Nanobody substitutions against a DUF1858 domain-containing protein

The target is a DUF1858 domain-containing protein from Myxococcota: MRDGPDLGLRRVPTEALQTMLRQLHRGQLACPITPVALAGLGLQDLSESIMNGLRGLDAAGVRAVLVAVLGERTPR

The starting binder is a nanobody, numbered sequentially along its chain: QVQLVESGGGLVQAGGSLRLSCAASERLSSISLMGWFRQAPGKEREFVAAIVGSGGRTDYADSVKGRFTISRDNNKNTISLQMNSLKPEDTAVYYCAALRRVYTGLGSRGGLHWGQGTQVTVSS

Computed backbone of the complex, before any changes:
Amino acid sequence: MRDGPDLGLRRVPTEALQTMLRQLHRGQLACPITPVALAGLGLQDLSESIMNGLRGLDAAGVRAVLVAVLGERTPR
Amino acid sequence: QVQLVESGGGLVQAGGSLRLSCAASERLSSISLMGWFRQAPGKEREFVAAIVGSGGRTDYADSVKGRFTISRDNNKNTISLQMNSLKPEDTAVYYCAALRRVYTGLGSRGGLHWGQGTQVTVSS
Repeated sequence: MRDGPDLGLRRVPTEALQTMLRQLHRGQLACPITPVALAGLGLQDLSESIMNGLRGLDAAGVRAVLVAVLGERTPR
Repeated sequence: QVQLVESGGGLVQAGGSLRLSCAASERLSSISLMGWFRQAPGKEREFVAAIVGSGGRTDYADSVKGRFTISRDNNKNTISLQMNSLKPEDTAVYYCAALRRVYTGLGSRGGLHWGQGTQVTVSS
């Protein structure tokens, strides 16, 4: 049985989240995030999970969430 | 499901202060980010401030730095937002938001969980 719509950022690889954060810092990731923008980063296969976690947030909100999730995963 | 209840909104004159509070139904140790967003009529919801991680790192939108202070009381499972030097452009519905920690058994269930919002109105 699948987990339903709550797949969120849990299923997004660390490297993809880091790519998004880097692009956000460079001003190259428009917010609120769209599936089209994610496809432009090669993240189309992760789009549903990313949108579930970051939908509707401005750039500062996306940054705060990405930093929080990455901070939980790091031993680095 | 985390439930979030905001309080403390109201009407205040420009230059005044308000303190918002948000109570969480879960222990704050199970929450990786807790903070505030706001939405003015006809505009997108925008980030205001958050506390991140167990160390309590704070982050603020540039438009509120130096005027707003976010704080956390782990014993009461609350966060607060002290808003000083308020301006008419701070007028908005303020929403408490929380992101659960990945390891809580509930996992990262979607994105942010949201409160119902509390109105802040700053008159000239």

Nothing here is measured: all structures and binding effects are computational predictions.

Candidate 1. R109H+L112W changes CDR3 of the starting design, our initial reference. Binder Arg109 forms a salt bridge with target Asp6, and binder Leu112 rests against target Leu57 and Val65. With this pair, the predicted association seems to deteriorate. No reliable pose emerges. Histidine is shorter than arginine and mostly uncharged, while tryptophan may crowd the hydrophobic contact, so either could be responsible.

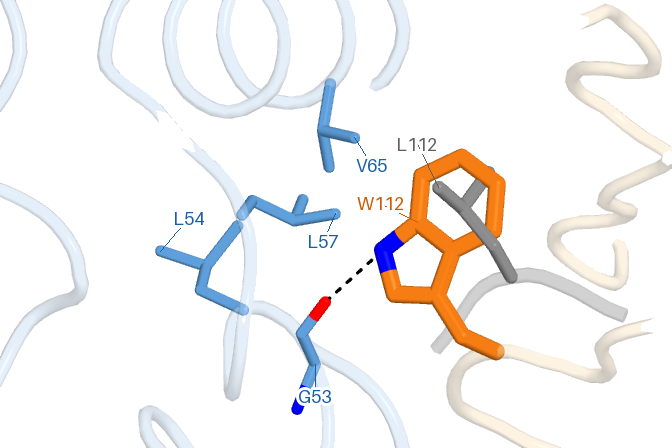
L112W near target Gly53, Leu54, Leu57 and Val65, with the old side chain gray, the new one orange and target residues blue. These views use one predicted model apiece and draw its polar contacts as dashes; the discussion ignores those that don't recur across predictions.

Candidate 2. G111V replaces a CDR3 glycine that makes a backbone-to-backbone hydrogen bond with target Asn52. For this variant, the predicted strength of binding shrinks, and its placement is uncertain. Glycine allows backbone angles that branched residues resist, so valine may strain this particular arrangement of the loop.

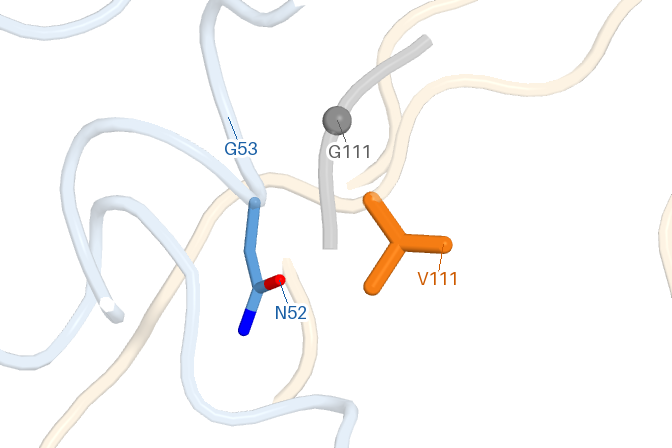
G111V laid onto the reference pose, beside target Asn52 and Gly53.

Candidate 3. G110Y+G111I replaces both Gly110, which grazes target Asn52 and Gly53, and its hydrogen-bonding neighbor Gly111. The modelled interface becomes neither stronger nor weaker, and the reference stays. The pose shifts: Tyr110 brushes target Leu9 and Val69, Ile111 has no steady partner, and binder Leu99 settles onto target Val65. Meanwhile binder Leu33, Arg101 and Leu112 lose their packing on target Val65, Glu72 and Leu57, respectively. The gains and losses apparently cancel.

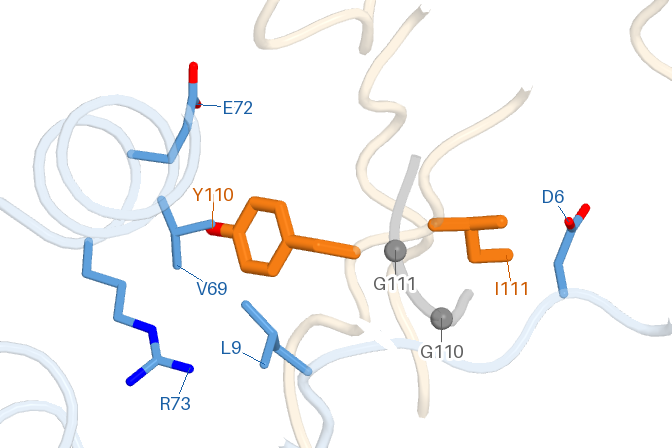
G110Y+G111I with the old binder laid onto the new pose, near target Asp6, Leu9, Val69, Glu72 and Arg73.

Candidate 4. D59Y removes a CDR2 aspartate that is salt-bridged to Arg63 on a target helix. Against the reference, it is predicted to leave the nanobody a poorer binder. There is no dependable pose to inspect. Tyrosine may give up the charge pair without compensation, perhaps because its rigid ring fits poorly here.

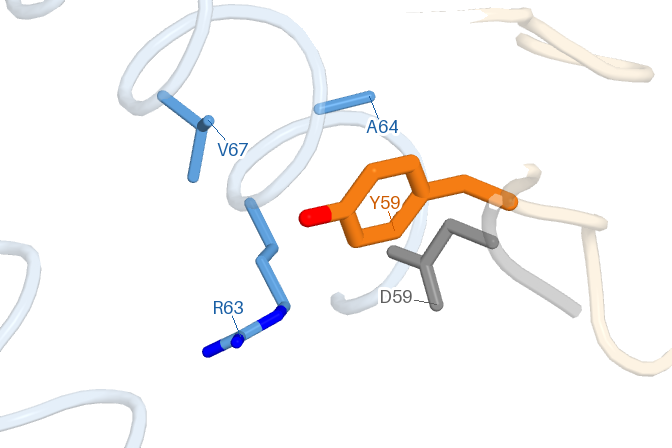
D59Y beside target Arg63, Ala64 and Val67.

Candidate 5. L112I swaps the leucine lying against target Leu57 and Val65 for its isomer. The computed outcome is a destabilized complex, with no settled binding geometry. Isoleucine is similarly hydrophobic but branches closer to the backbone, which suggests that shape matters at this site.

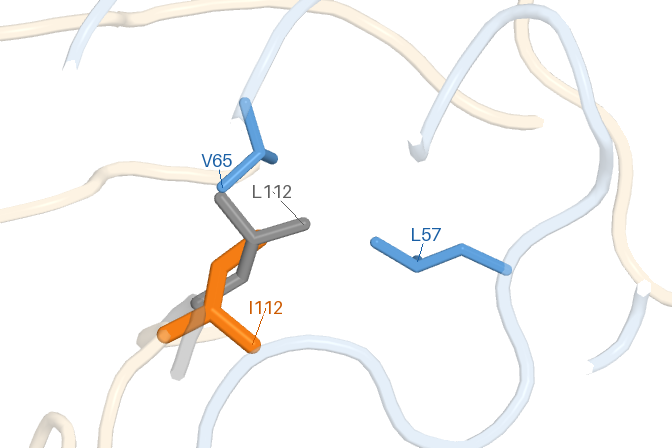
L112I laid onto the reference pose, with target Leu57 and Val65.

Candidate 6. L99M+G111N alters CDR3 at Leu99, which lightly touches target Val65, Ala68 and Val69, and at Gly111, the backbone partner of target Asn52. With these substitutions, the modelled association seems to deteriorate. The binder cannot be placed with confidence. Methionine's extra flexibility or the loss of glycine could be the cause.

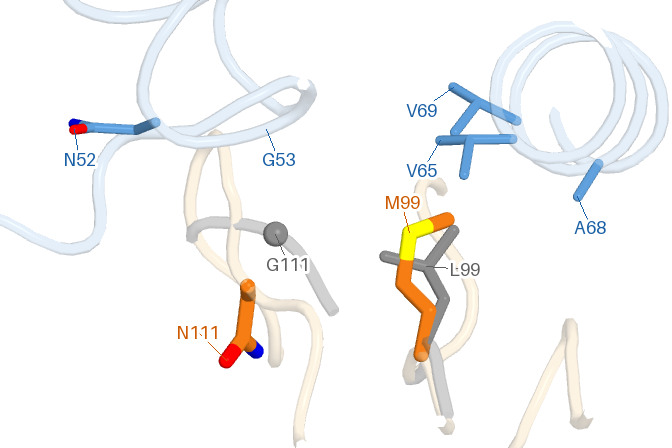
L99M+G111N laid onto the reference pose, among target Asn52, Gly53, Val65, Ala68 and Val69.

Candidate 7. R109P+L112Y replaces the arginine paired with target Asp6 and the leucine covering target Leu57 and Val65. The expected strength of binding shrinks, and the pose is unresolved. Proline removes a charge and constrains the loop, while tyrosine brings a broad ring to a site that may prefer leucine's shape. The two effects cannot be separated.

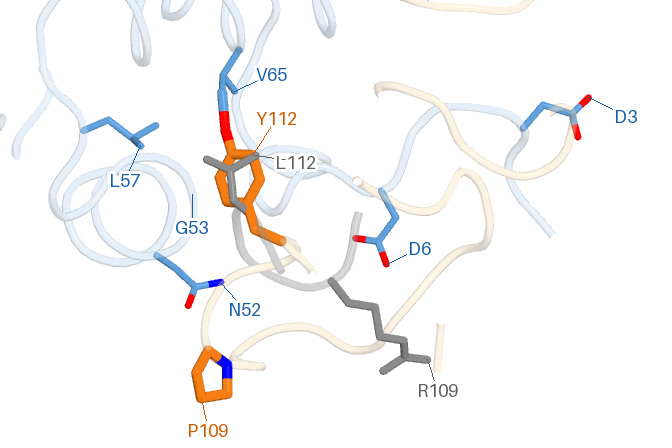
R109P+L112Y near target Asp3, Asp6, Asn52, Gly53, Leu57 and Val65.

Candidate 8. G110R puts a long, positive side chain where glycine only skims target Asn52 and Gly53. Under G110R, the interface is predicted to become weaker. No trustworthy pose is found, so contacts cannot explain the result. Bulk alone is a doubtful explanation, since candidate 3 accommodates tyrosine here, albeit with another substitution.

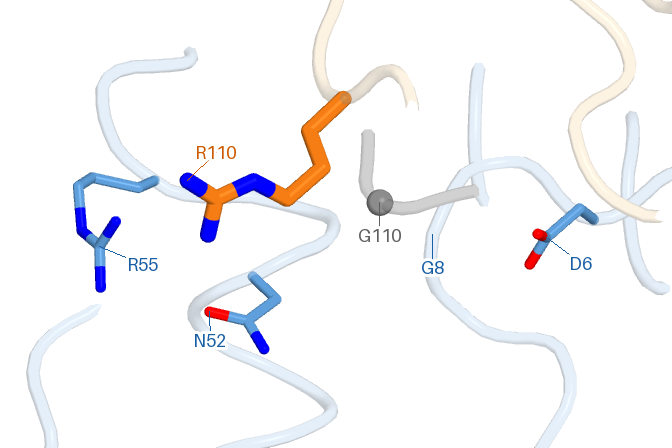
G110R near target Asp6, Gly8, Asn52 and Arg55.

Candidate 9. R100P+L106V changes CDR3 at Arg100, which barely reaches target Glu72, and Leu106, which has no steady target contact. The pair is predicted to make a far better binder and becomes the reference. The backbone of Pro100 hydrogen-bonds to target Arg10, Val106 remains without a partner, and the bond from binder Gly111 to target Asn52 disappears. Proline may hold the loop in a useful shape, and removing a positive charge may ease the approach to Arg10, but this comparison cannot assign credit to either substitution.

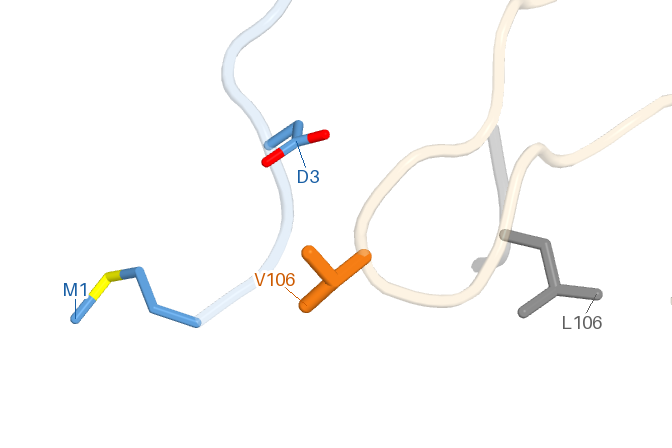
L106V with the old binder laid onto the new pose, near target Met1 and Asp3.

Candidate 10. L99W+G111Q builds on this new reference, where Leu99 grazes target Arg10, Val65, Ala68 and Val69, and Gly111 grazes target Asn52 and Gly53. In the prediction, the pair greatly destabilizes the complex and leaves no credible pose. Both substitutions add bulk, so these light contacts may reflect limited space between loop and target.

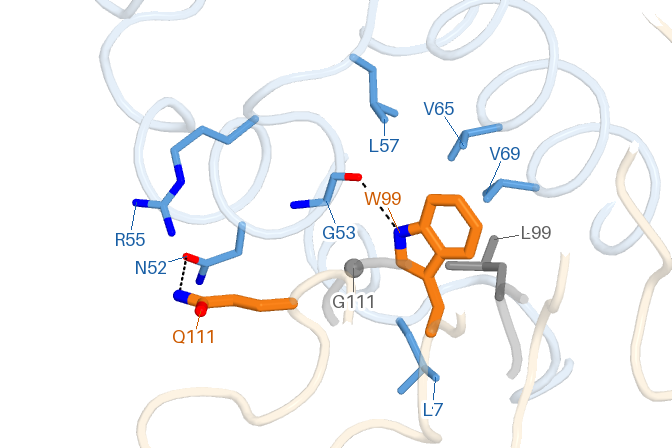
L99W+G111Q among target Leu7, Asn52, Gly53, Arg55, Leu57, Val65 and Val69.

Candidate 11. L33D changes the CDR1 leucine that sits on the target helix at Ala64, Val65 and Ala68. With L33D, the predicted association seems to deteriorate sharply. The binder finds no clear position. Aspartate probably fails to cover this nonpolar patch, and burying its charge would mean shedding water with no partner to compensate.

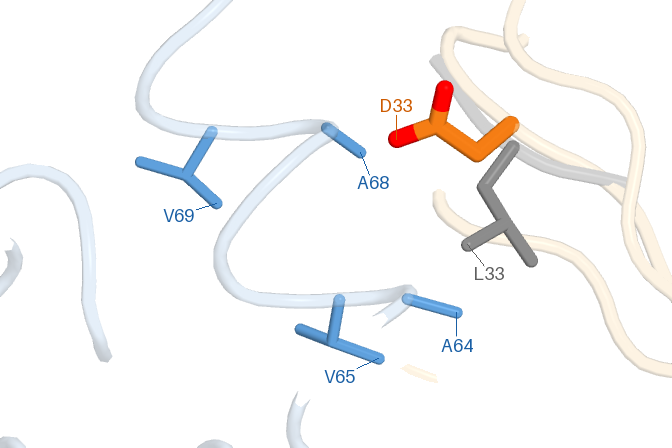
L33D laid onto the reference pose, facing target Ala64, Val65, Ala68 and Val69.

Candidate 12. D59R reverses the charge of the CDR2 residue salt-bridged to target Arg63. For this variant, the computed strength of binding grows, and it becomes the reference, keeping Pro100 and Val106. Arg59 packs against target Arg63 and Ala64 despite the nearby like charge, while binder Tyr103 loses its packing on target Arg10. Arginine's long, flexible chain may supply enough surface contact to outweigh the repulsion, in a way that neither short aspartate nor rigid tyrosine can.

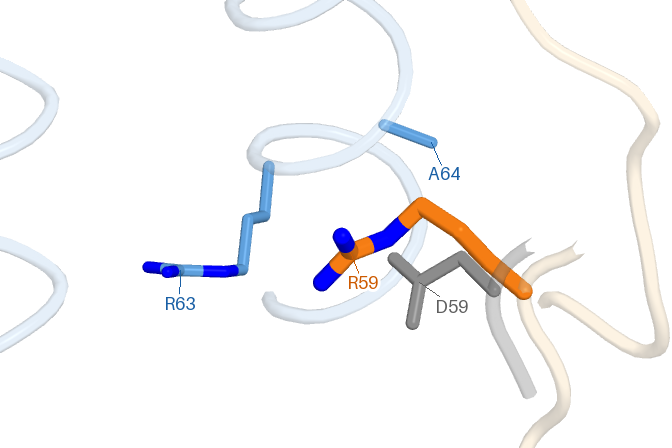
D59R beside target Arg63 and Ala64.

Candidate 13. L33A+S108Q trims the leucine on target Ala64, Val65 and Ala68 and lengthens a CDR3 serine that just reaches target Asp6. The interface is expected to become much weaker, and no convincing pose remains. Alanine may leave the nonpolar patch uncovered, consistent with L33D, although Gln108 could also contribute.

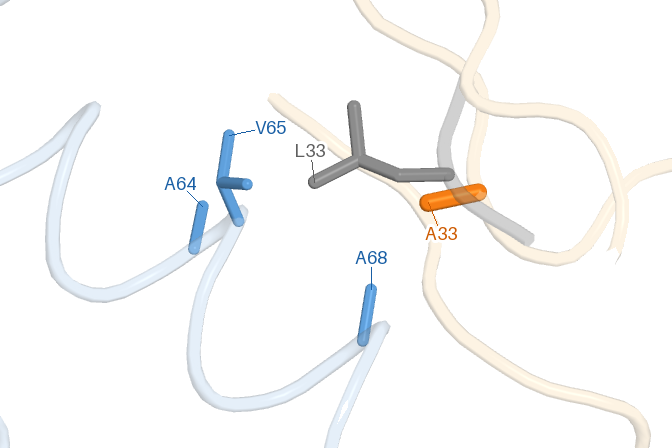
L33A facing target Ala64, Val65 and Ala68.

Candidate 14. R101E+R109Y replaces two CDR3 arginines, with Arg101 now brushing target Arg10 and Glu72, and Arg109 brushing target Asn52. Against the reference, the result is predicted to be a poorer binder. Glu101 barely meets target Glu72, and Tyr109 has no lasting contact. Repulsion between the glutamates is plausible, but such faint contacts explain little.

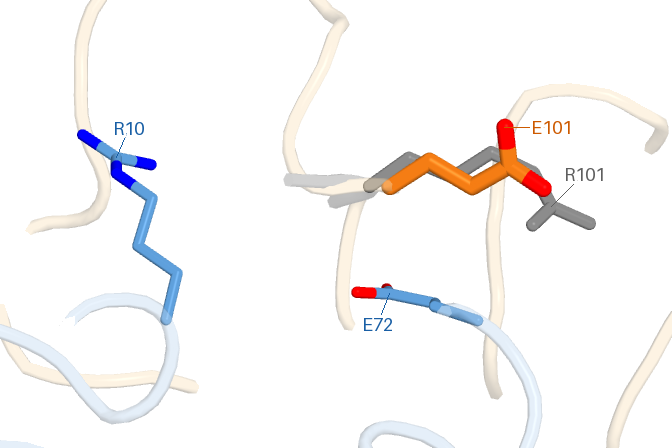
R101E near target Arg10 and Glu72.

Candidate 15. R109K+L112F exchanges the arginine skimming target Asn52 for lysine, and the leucine on target Leu57 and Val65 for phenylalanine. The modelled outcome is a strongly destabilized complex without a reliable pose. Lysine preserves the charge, so suspicion falls on the ring at 112, although only L112I tests that position alone.

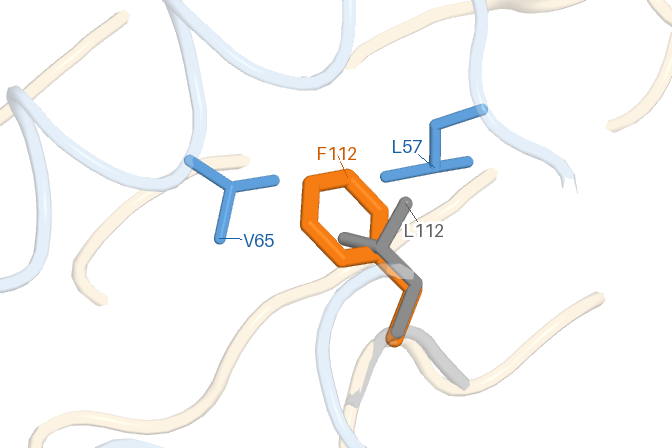
L112F laid onto the reference pose, with target Leu57 and Val65.

Candidate 16. L99Q+V102N puts polar amides into CDR3 in place of Leu99, beside target Arg10, Val65, Ala68 and Val69, and Val102, which lightly touches target Arg10. With both, the computed association seems to deteriorate severely, and the pose is indeterminate. The nonpolar originals may shield the helix or support the loop more than their light contacts imply.

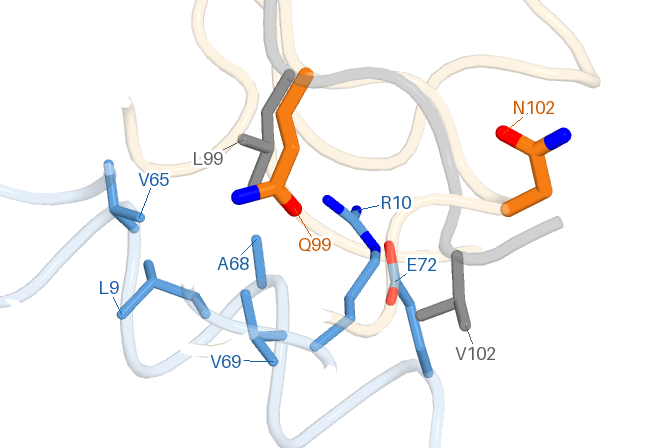
L99Q+V102N laid onto the reference pose, among target Leu9, Arg10, Val65, Ala68, Val69 and Glu72.

Candidate 17. L99E+G110S changes that same leucine along with Gly110, which now skims target Leu7, Gly8, Leu9, Asn52 and Gly53. The predicted strength of binding shrinks greatly. No dependable placement emerges. Glutamate would bring a charge to the mostly nonpolar surface around target Val65 and Val69, while serine might restrict the loop.

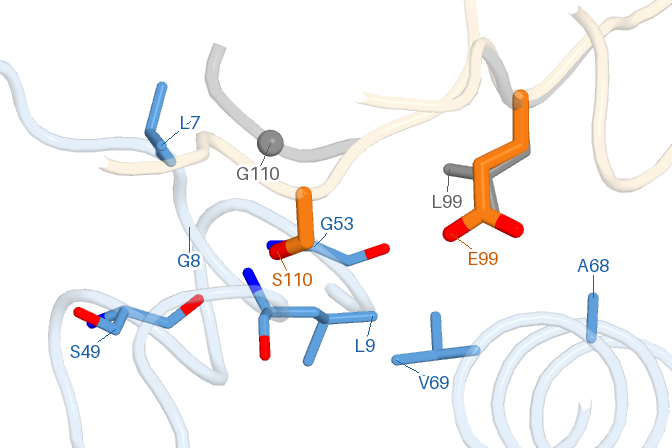
L99E+G110S laid onto the reference pose, near target Leu7, Gly8, Leu9, Gly53, Ala68 and Val69.

Candidate 18. R59D+V106L restores the starting residues in place of Arg59, which lies against target Arg63 and Ala64, and Val106, which has no steady contact. Under this pair, the modelled interface becomes weaker. Asp59 regains its salt bridge with target Arg63, and Leu106 remains without a partner. This agrees with candidate 12 in suggesting that packing at 59 is worth more than the charge pair, though the role of 106 stays unresolved.

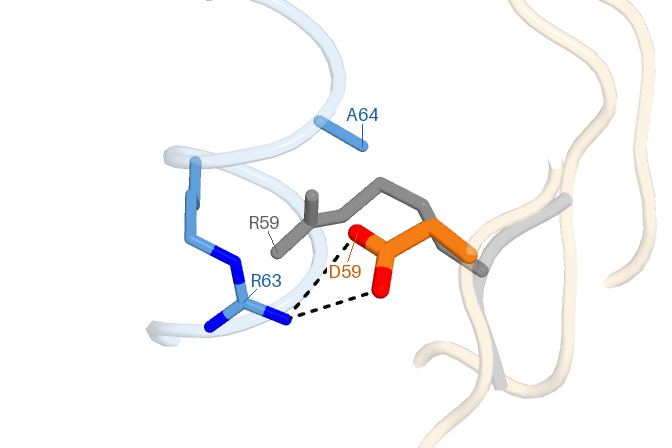
R59D beside target Arg63 and Ala64.

Candidate 19. R101L+G110W replaces the arginine grazing target Arg10 and Glu72 and the glycine grazing target Leu7, Gly8, Leu9, Asn52 and Gly53. The pair is predicted to leave the nanobody a poorer binder. Yet Leu101 packs against target Glu72, and Trp110 against target Leu7 and Gly8. These added contacts do not explain the decline; shielding a glutamate with leucine or stiffening the loop might offset them.

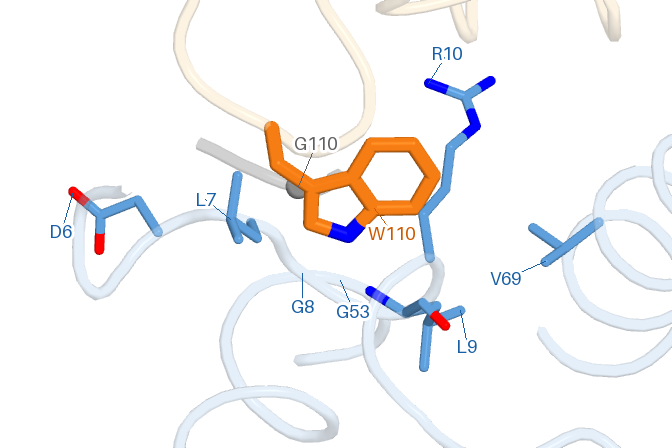
G110W near target Asp6, Leu7, Gly8, Leu9, Arg10, Gly53 and Val69.

The best design is candidate 12, carrying D59R+R100P+L106V. It is predicted to bind far better than the start, with moderate confidence in its modelled interface. Its sequence is: QVQLVESGGGLVQAGGSLRLSCAASERLSSISLMGWFRQAPGKEREFVAAIVGSGGRTRYADSVKGRFTISRDNNKNTISLQMNSLKPEDTAVYYCAALPRVYTGVGSRGGLHWGQGTQVTVSS

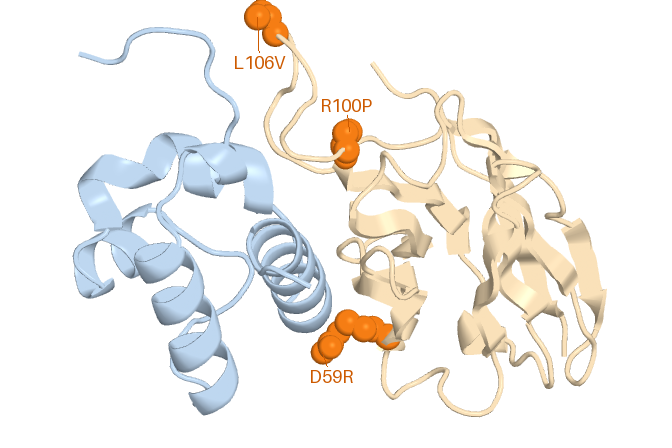
The final complex, with the target pale blue, the binder pale orange and side chains that differ from the start as orange spheres.

Against this target, the predictions favor close nonpolar cover of the helix from Ala60 to Ala68 and of nearby Leu57. Keep binder Leu33 on target Ala64, Val65 and Ala68, and binder Leu112 on target Leu57 and Val65. Binder Phe37, Phe47, Val52 and Trp114 complete that cover, while the binder's Phe47 backbone and Ser32 hydrogen-bond to target Asp58 and Glu72, respectively. These five positions are untested.

At binder position 59, the predictions prefer a long arginine lying along target Arg63 and Ala64 to a salt-bridging aspartate. In CDR3 they favor Pro100, whose backbone bonds to target Arg10, together with Val106. They argue against a charged or small residue at 33, and against isoleucine or aromatic rings at 112. Leu99, Gly110 and Gly111 are best retained despite their light contacts, since no candidate replacing them improves predicted binding, though most of that evidence comes from paired substitutions.